# Designing a nanobody against ribonuclease HII

The target is ribonuclease HII from Actinomycetota.

Target sequence: MASSRKGKPRATDGSGALFTHDLGLDCDLVAGADEAGRGCLAGPIVAAAVLLDRACLESEGNGRLSGIGDSKKLTAKARERLYPEVLTCAVRVVVVMRSARYIDAHGLHVSNIECLAKAIEGLGAGPEAVTLVDGFALKDCQVPHRKLVKGDNTSAAVAAASVIAKVTRDRCMARAGIQYEGYGFEGHKGYASPGHRDAIRLLGPSPIHRLSFDSDAYAA

Starting nanobody, numbered sequentially along the chain: QVQLQESGGGLVQAGGSLRLSCAASERLDDSWVVGWFRQAPGREREFLAQIRWADDNTYYAESVKDRTTISRDNAKNTVYLEMNNLNADDTGIYFCAALNRRISYPGGPEIYWGQGTQVTVSS

Predicted starting complex, target first:
Amino acid sequence: MASSRKGKPRATDGSGALFTHDLGLDCDLVAGADEAGRGCLAGPIVAAAVLLDRACLESEGNGRLSGIGDSKKLTAKARERLYPEVLTCAVRVVVVMRSARYIDAHGLHVSNIECLAKAIEGLGAGPEAVTLVDGFALKDCQVPHRKLVKGDNTSAAVAAASVIAKVTRDRCMARAGIQYEGYGFEGHKGYASPGHRDAIRLLGPSPIHRLSFDSDAYAA
Amino acid sequence: QVQLQESGGGLVQAGGSLRLSCAASERLDDSWVVGWFRQAPGREREFLAQIRWADDNTYYAESVKDRTTISRDNAKNTVYLEMNNLNADDTGIYFCAALNRRISYPGGPEIYWGQGTQVTVSS
Repeated sequence: MASSRKGKPRATDGSGALFTHDLGLDCDLVAGADEAGRGCLAGPIVAAAVLLDRACLESEGNGRLSGIGDSKKLTAKARERLYPEVLTCAVRVVVVMRSARYIDAHGLHVSNIECLAKAIEGLGAGPEAVTLVDGFALKDCQVPHRKLVKGDNTSAAVAAASVIAKVTRDRCMARAGIQYEGYGFEGHKGYASPGHRDAIRLLGPSPIHRLSFDSDAYAA
Repeated sequence: QVQLQESGGGLVQAGGSLRLSCAASERLDDSWVVGWFRQAPGREREFLAQIRWADDNTYYAESVKDRTTISRDNAKNTVYLEMNNLNADDTGIYFCAALNRRISYPGGPEIYWGQGTQVTVSS
């Protein structure tokens, strides 16, 4: 064949392009990894890795995983719908977390890279899988992988990982809001906001606040 | 719904003292923390002091801790802020704020603010 035209999704939602991308990798297994909570004043960093097979990639973009994409751009309802569907469709899912205290002791970047590396290592995929990591090359990781900039807008496997990481972290923060009352963790998920900073000043930082972060809320 | 009313502001000479009051419209219990903030012209709101209703535990901003006292009168449902040795940098609107630690809200913490009382320090 002198040339071929790569297929684009036609008259479908944006998630179709994500599945087309992964199908184009010419492999039977695609793994994706992403994290949530890197920029928060409080709570854990959470990484997730998701392994999808070709059968899932061929069929579920218009089925169980319809509408999947960048977890930050999905509504909370959409993420909650997709979360169990990813668990059902995926060959395997791994979640790795690091606490605020760990981040304070070891550094944010180190904690982030470690979480992502352990997540893809935990998938146990063989050399026949292509592994995509959102935004980071993991220098000390034994699993072959590719950095994918804005991977949650490019790859179905990375988008699935983004949903798992985000929902897992959001649920941790909702539970934290019950345990550490008054900070509003159930709403802002530990991110900075005027109300969050004022609550830190009125209540003092909680045990899950990242004291190593440079925030004017801690200047009291 | 708690409403907070500050009083005791006004014009104060440099080197003088202030005593502000914050009256709450409802009786406060052990779940409440009450604090004082101020806002100088053109600046962001600044934390000064807080008191925990349960045990009178207090905490002060480093910038004012050596000349500031927060206290309460449980019978009057009132919190006080005393600050000595005032200077021009203490000019601003002083706000009382209260937070009930047991109120759960999906949109974030619910902090009740007073309308503020003006303190002006002149030389």

All structures here are predicted, and every change in binding is a model's estimate rather than a measurement.

## 1. Positions 104, 109 and 111

The first mutant makes three substitutions in the nanobody's CDR3 loop: serine 104 to phenylalanine, proline 109 to leucine and isoleucine 111 to lysine. It underperforms the starting design in silico.

Originally, Ser104 only grazes the target's Glu186. Pro109 nestles against target residues Tyr183, Gly195 and Ala199, and Ile111 against Asp198 and Leu202. The model cannot place the mutant reliably, so its contacts are unknown. Disturbing two packed positions is a plausible cause, but no single substitution can be blamed.

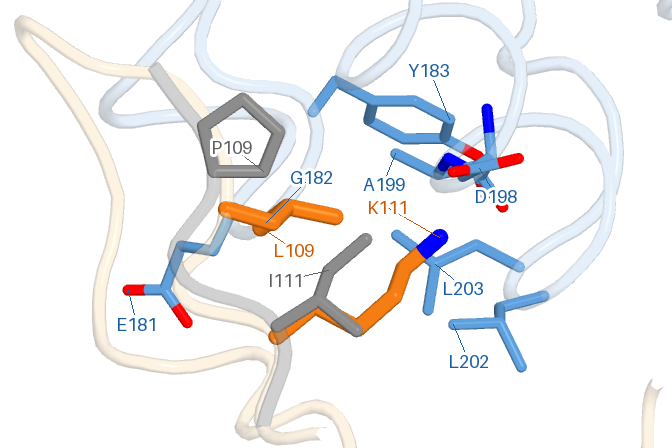
Proline 109 to leucine and isoleucine 111 to lysine, laid onto the earlier pose, with old side chains in gray, new ones in orange and target residues, including Tyr183, Asp198 and Leu202, in blue. In every panel, a dashed line is a polar contact in that particular model; the text follows the consensus of the predictions, so the two can differ.

## 2. Positions 101, 106 and 108

Also in CDR3, this mutant changes arginine 101 to histidine, proline 106 to tyrosine and glycine 108 to asparagine. Predicted affinity falls.

Arg101 normally leans on the target's Leu203, while Pro106 brushes target Glu186 and Gly187, and Gly108 brushes target Gly184. No dependable complex emerges for the mutant. Proline and glycine strongly influence backbone shape, so replacing them could reshape the loop, although losing arginine's reach may matter too.

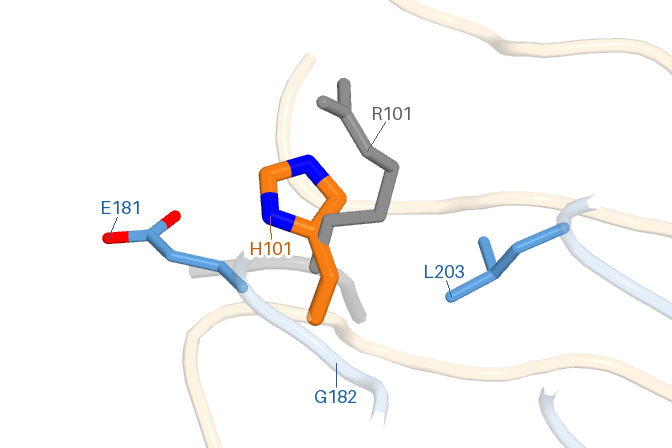
Arginine 101 to histidine, beside the target's Glu181, Gly182 and Leu203.

## 3. Positions 99, 105 and 106

With leucine 99 to phenylalanine, tyrosine 105 to asparagine and proline 106 to alanine, all in CDR3, the nanobody underperforms the starting design in silico.

Leu99 sits on a hydrophobic patch formed by the target's Ala199, Leu202 and Leu203. The backbone of Tyr105 hydrogen-bonds to target Glu186, which Pro106 touches lightly. The mutant's placement is uncertain. A rigid ring might fit the patch less well than leucine, but the other substitutions could equally be responsible.

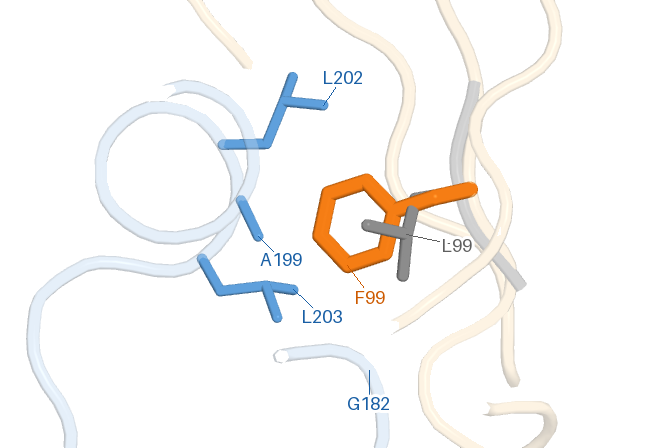
Leucine 99 to phenylalanine, overlaid on the earlier pose near target Ala199, Leu202 and Leu203.

## 4. Position 111

A single CDR3 substitution, isoleucine 111 to proline, lowers predicted affinity.

Isoleucine lies against Asp198 and Leu202, one turn apart on a target helix. With proline, the model finds no convincing way to bind. Proline has less reach, restricts the backbone and lacks an amide hydrogen, so it may both remove packing and distort the end of the loop.

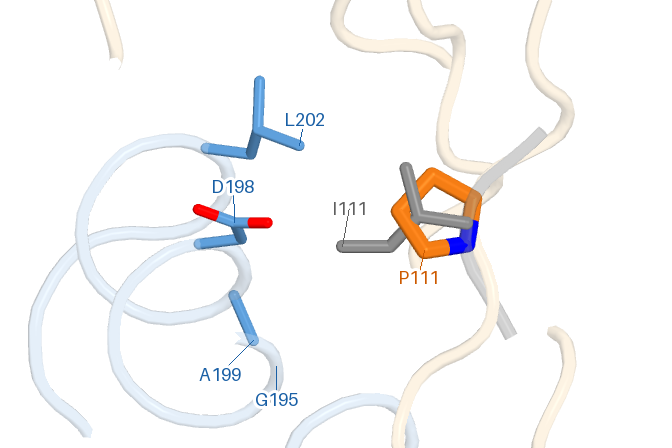
Isoleucine 111 to proline, facing target Asp198, Ala199 and Leu202.

## 5. Position 59

In CDR2, changing tyrosine 59 to phenylalanine leaves predicted affinity about the same, and the starting design stays in place.

Tyr59 rests against the target's last residue, Ala220, and hydrogen-bonds to its backbone. Phenylalanine lacks the hydroxyl and keeps no lasting contact. Since losing both interactions costs so little, they probably contribute little.

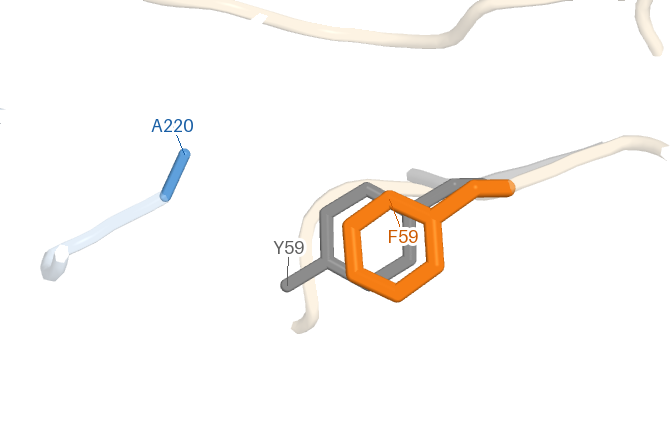
Tyrosine 59 to phenylalanine, near target Ala220.

## 6. Position 50

The next CDR2 mutant changes glutamine 50 to valine. Predicted affinity rises sharply, making this the best design so far.

Glutamine touches the target's Leu202 and hydrogen-bonds to its backbone. Valine gives up the bond but keeps the packing. Elsewhere, the nanobody's Leu99 gains contact with target Gly182, and its Arg101 forms a backbone-to-backbone hydrogen bond with that same glycine. A compact side chain may leave better room for Leu202, letting CDR3 settle closer to the target.

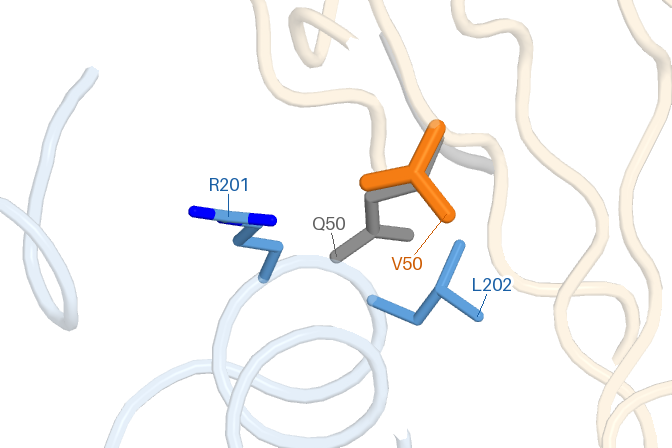
Glutamine 50 to valine, next to target Arg201 and Leu202.

## 7. Position 110

Adding glutamate 110 to leucine, in CDR3, gives a mutant that outperforms the Val50 design in silico. Both substitutions are carried forward.

Neither glutamate nor leucine touches the target consistently here. Some packing even disappears, between nanobody Phe37 and target Arg201 and between nanobody Leu99 and target Gly182. The contacts do not explain the gain; an indirect effect of charge or loop shape is possible.

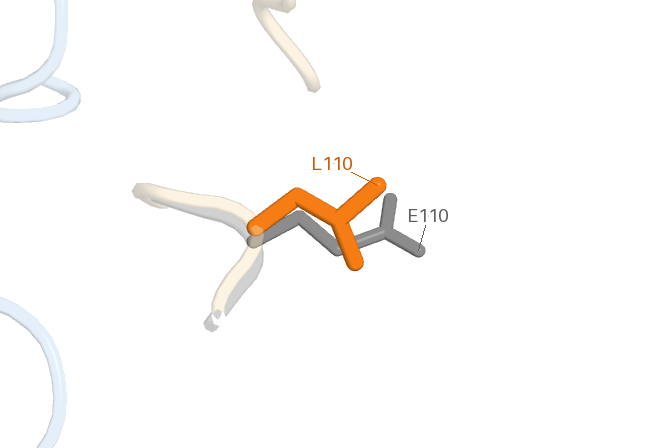
Glutamate 110 to leucine, with no target residue close enough to draw.

## 8. Positions 59, 99 and 109

This mutant combines tyrosine 59 to methionine in CDR2 with leucine 99 to tyrosine and proline 109 to valine in CDR3. In silico, it underperforms the best design so far by a wide margin.

All three original residues touch the target: Tyr59 at Ala220, Leu99 at the hydrophobic patch, and Pro109 at Tyr183, Gly195 and Ala199. Their replacements cannot be positioned with confidence. The CDR3 changes are the likelier culprits, given that position 59 has already lost its contact without clear cost.

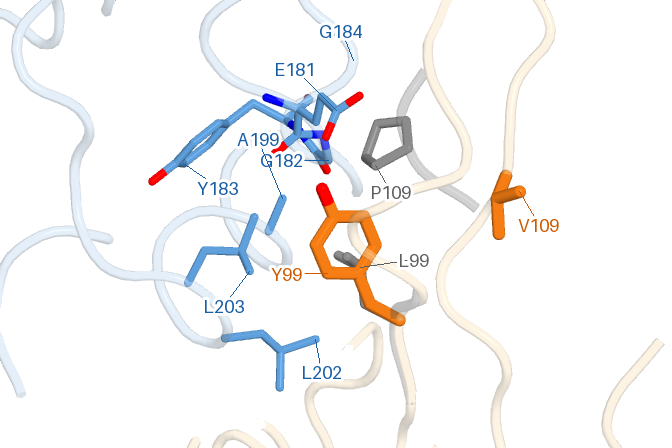
Proline 109 to valine and leucine 99 to tyrosine, superimposed on the earlier pose beside target Tyr183, Ala199, Leu202 and Leu203.

## 9. Position 50

When CDR2 is changed from valine 50 to leucine, predicted affinity falls steeply.

Valine fits against the target's Leu202, whereas the leucine mutant has no reliable bound arrangement. Both are hydrophobic, but leucine is longer and branches farther from the backbone. Together with valine's advantage over glutamine, this suggests a tight space where shape matters.

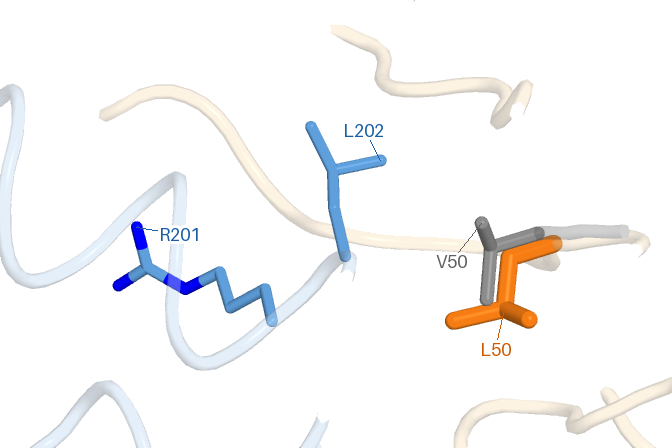
Valine 50 to leucine, alongside target Arg201 and Leu202.

## 10. Positions 50, 100 and 103

Here valine 50 to threonine in CDR2 joins asparagine 100 to valine and isoleucine 103 to leucine in CDR3. Predicted affinity rises, and all three become part of the best design so far.

Threonine has roughly valine's shape plus a hydroxyl, and it keeps the packing on target Leu202 while restoring a hydrogen bond to that residue's backbone. Positions 100 and 103 start without persistent contacts. Now Val100 skims target Gly182, and Leu103 lies against target Gly177, Ile178 and Glu186, extending the interface.

The nanobody's Phe37 and Leu99 also regain their lost contacts, while its Arg101 trades the hydrogen bond with target Gly182 for packing. Thr50 and Leu103 are both plausible contributors, but neither is tested alone.

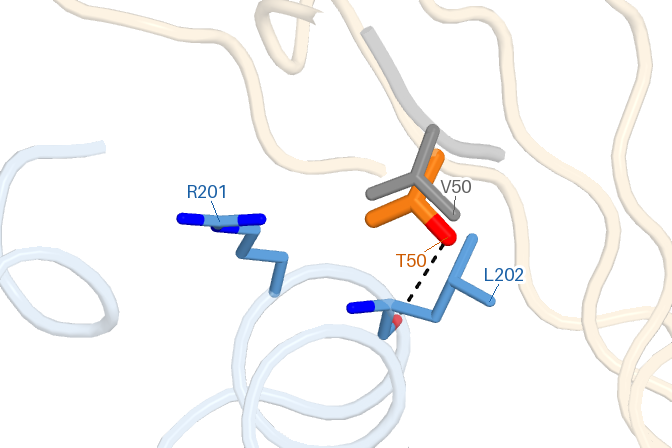
Valine 50 to threonine, beside target Arg201 and Leu202.

## 11. Position 59

Changing tyrosine 59 to tryptophan in CDR2 makes no appreciable difference to predicted affinity, so tyrosine stays.

The hydrogen bond and packing with target Ala220 give way to glancing contacts with target Arg201, Leu202 and Leu203. The larger ring is accommodated, but apparently finds no snug surface to exploit.

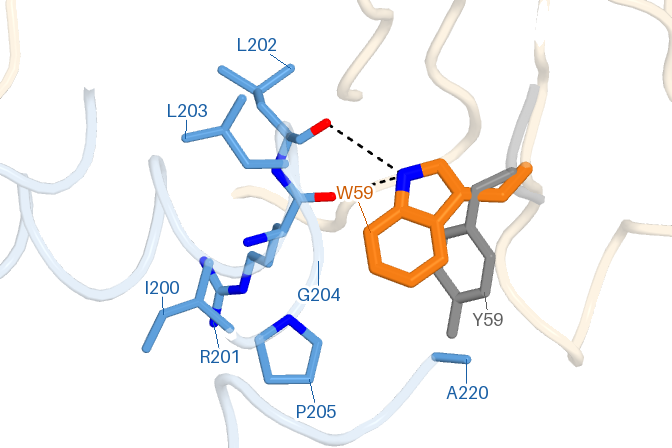
Tyrosine 59 to tryptophan, with target Arg201, Leu202, Leu203 and Ala220.

## 12. Position 59

Another substitution at this site, tyrosine 59 to isoleucine, performs on a par with the best design so far in silico and is not kept.

Isoleucine only just reaches target Leu203 and Gly204. Target Ala220 loses its contacts with both this position and the nanobody's Phe47. That strengthens the inference that holding the target's tail adds little.

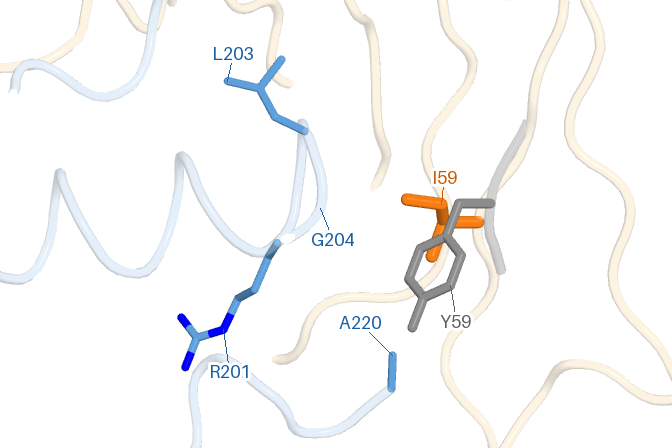
Tyrosine 59 to isoleucine, near target Leu203, Gly204 and Ala220.

## 13. Positions 50, 101 and 109

This mutant changes threonine 50 to aspartate in CDR2, along with arginine 101 to leucine and proline 109 to serine in CDR3. It underperforms heavily in silico.

Beforehand, Thr50 bonds to target Leu202, Arg101 lies along target Glu181, Gly182 and Leu203, and Pro109 sits between target Tyr183 and the helix carrying Ala199. Afterward, the predicted complex is too uncertain to read. Burying aspartate's charge against a leucine could be costly, as could losing the arginine or proline packing, but the effects cannot be separated.

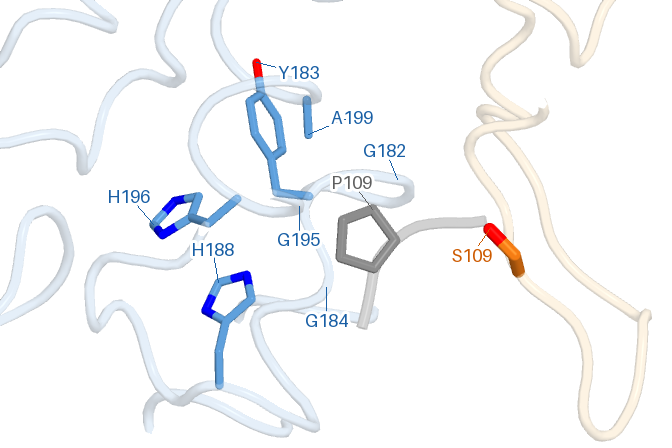
Proline 109 to serine, laid onto the earlier pose among target Tyr183, Gly195 and Ala199.

## 14. Position 35

In CDR1, the substitution is glycine 35 to threonine. Predicted affinity falls a long way.

Glycine makes only faint contact with target Leu202, and the threonine mutant cannot be docked convincingly. A faint contact need not mean there is room to fill. Having no side chain, Gly35 may provide the space that Leu202 or the surrounding nanobody residues need.

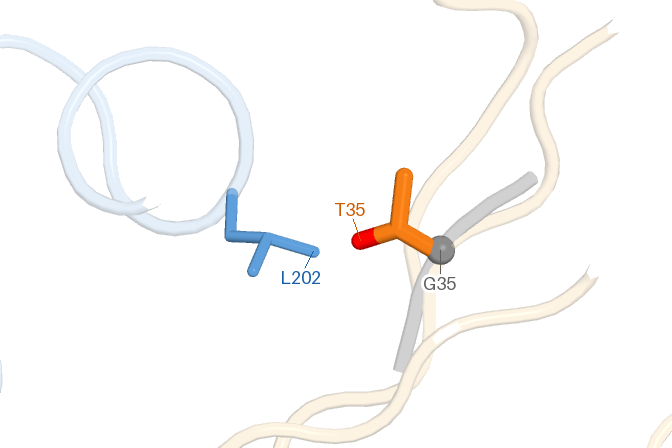
Glycine 35 to threonine, next to target Leu202.

## 15. Position 52

With arginine 52 to proline in CDR2, predicted affinity is essentially unchanged, and arginine is retained.

Neither residue engages the target steadily. Even this drastic change in chemistry seems tolerable at a position with no packing role at the interface, in contrast to proline at nanobody position 111.

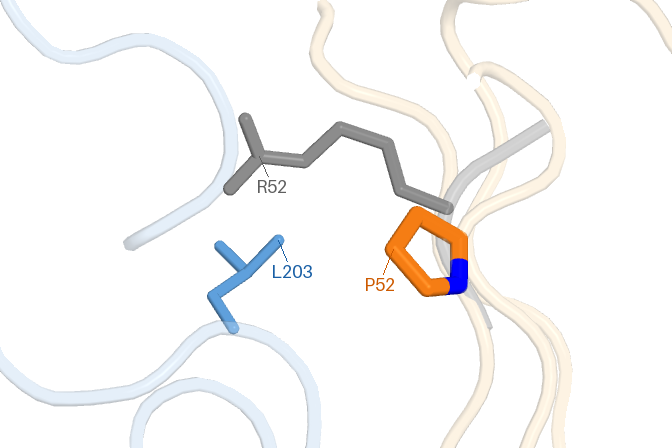
Arginine 52 to proline, shown with target Leu203.

## 16. Position 109

This mutant changes only proline 109 to valine, in CDR3. It greatly underperforms the best design so far in silico.

Proline's contacts with target Tyr183, Gly195 and Ala199 give way to a complex the model cannot resolve. Earlier replacements of Pro109 come with other substitutions, but here the loss traces to this position alone. Its ring probably both fits the shallow surface left by the target's glycine and alanine and holds the loop in shape, which would also fit the results with leucine and serine.

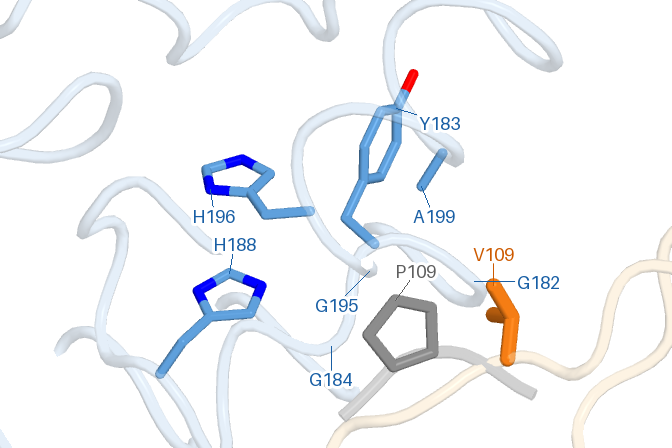
Proline 109 to valine, facing target Tyr183, Gly195 and Ala199.

## The resulting design

The overall best is mutant 10, whose predicted affinity is far above the starting design's and whose interface is modelled with confidence. It carries glutamine 50 to threonine, asparagine 100 to valine, isoleucine 103 to leucine and glutamate 110 to leucine.

Final sequence: QVQLQESGGGLVQAGGSLRLSCAASERLDDSWVVGWFRQAPGREREFLATIRWADDNTYYAESVKDRTTISRDNAKNTVYLEMNNLNADDTGIYFCAALVRRLSYPGGPLIYWGQGTQVTVSS

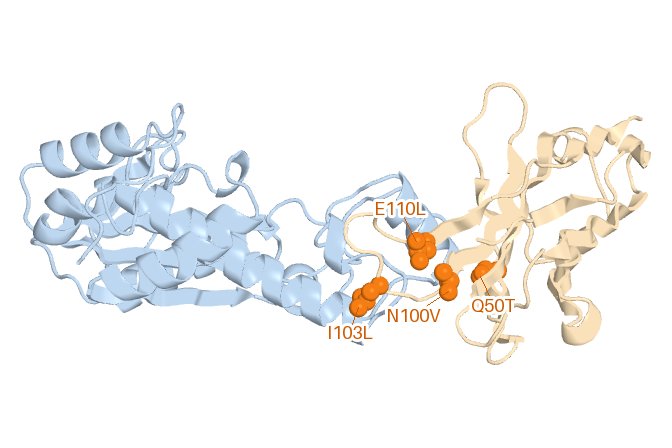
The whole final complex, with the target in pale blue, the nanobody in pale orange and side chains that differ from the start as orange spheres.

## What this target wants from a binder

The predictions favor a close, mostly hydrophobic fit around the target helix from Gly195 to Leu203, centered on Leu202. The nanobody surrounds that leucine with Val33, Phe37, Thr50, Leu99 and Ile111, while its framework residues Phe47 and Trp113 meet the same helix.

On the nanobody, they favor a short, beta-branched side chain at position 50, either valine or threonine, together with glycine at 35, proline at 109 and isoleucine at 111. Leu99 and Arg101 look worth keeping, and Leu103 adds packing near target Ile178, although the evidence for these three comes from combined substitutions. Leucine is preferred to glutamate at 110 for reasons the contacts do not reveal. Positions 52 and 59 accept the single substitutions tried without benefit.

The predictions argue against longer side chains at 50, added bulk at 35, proline at 111 and replacing Pro109. Near the target's Leu202, shape appears to count for more than extra hydrophobic surface or any one hydrogen bond.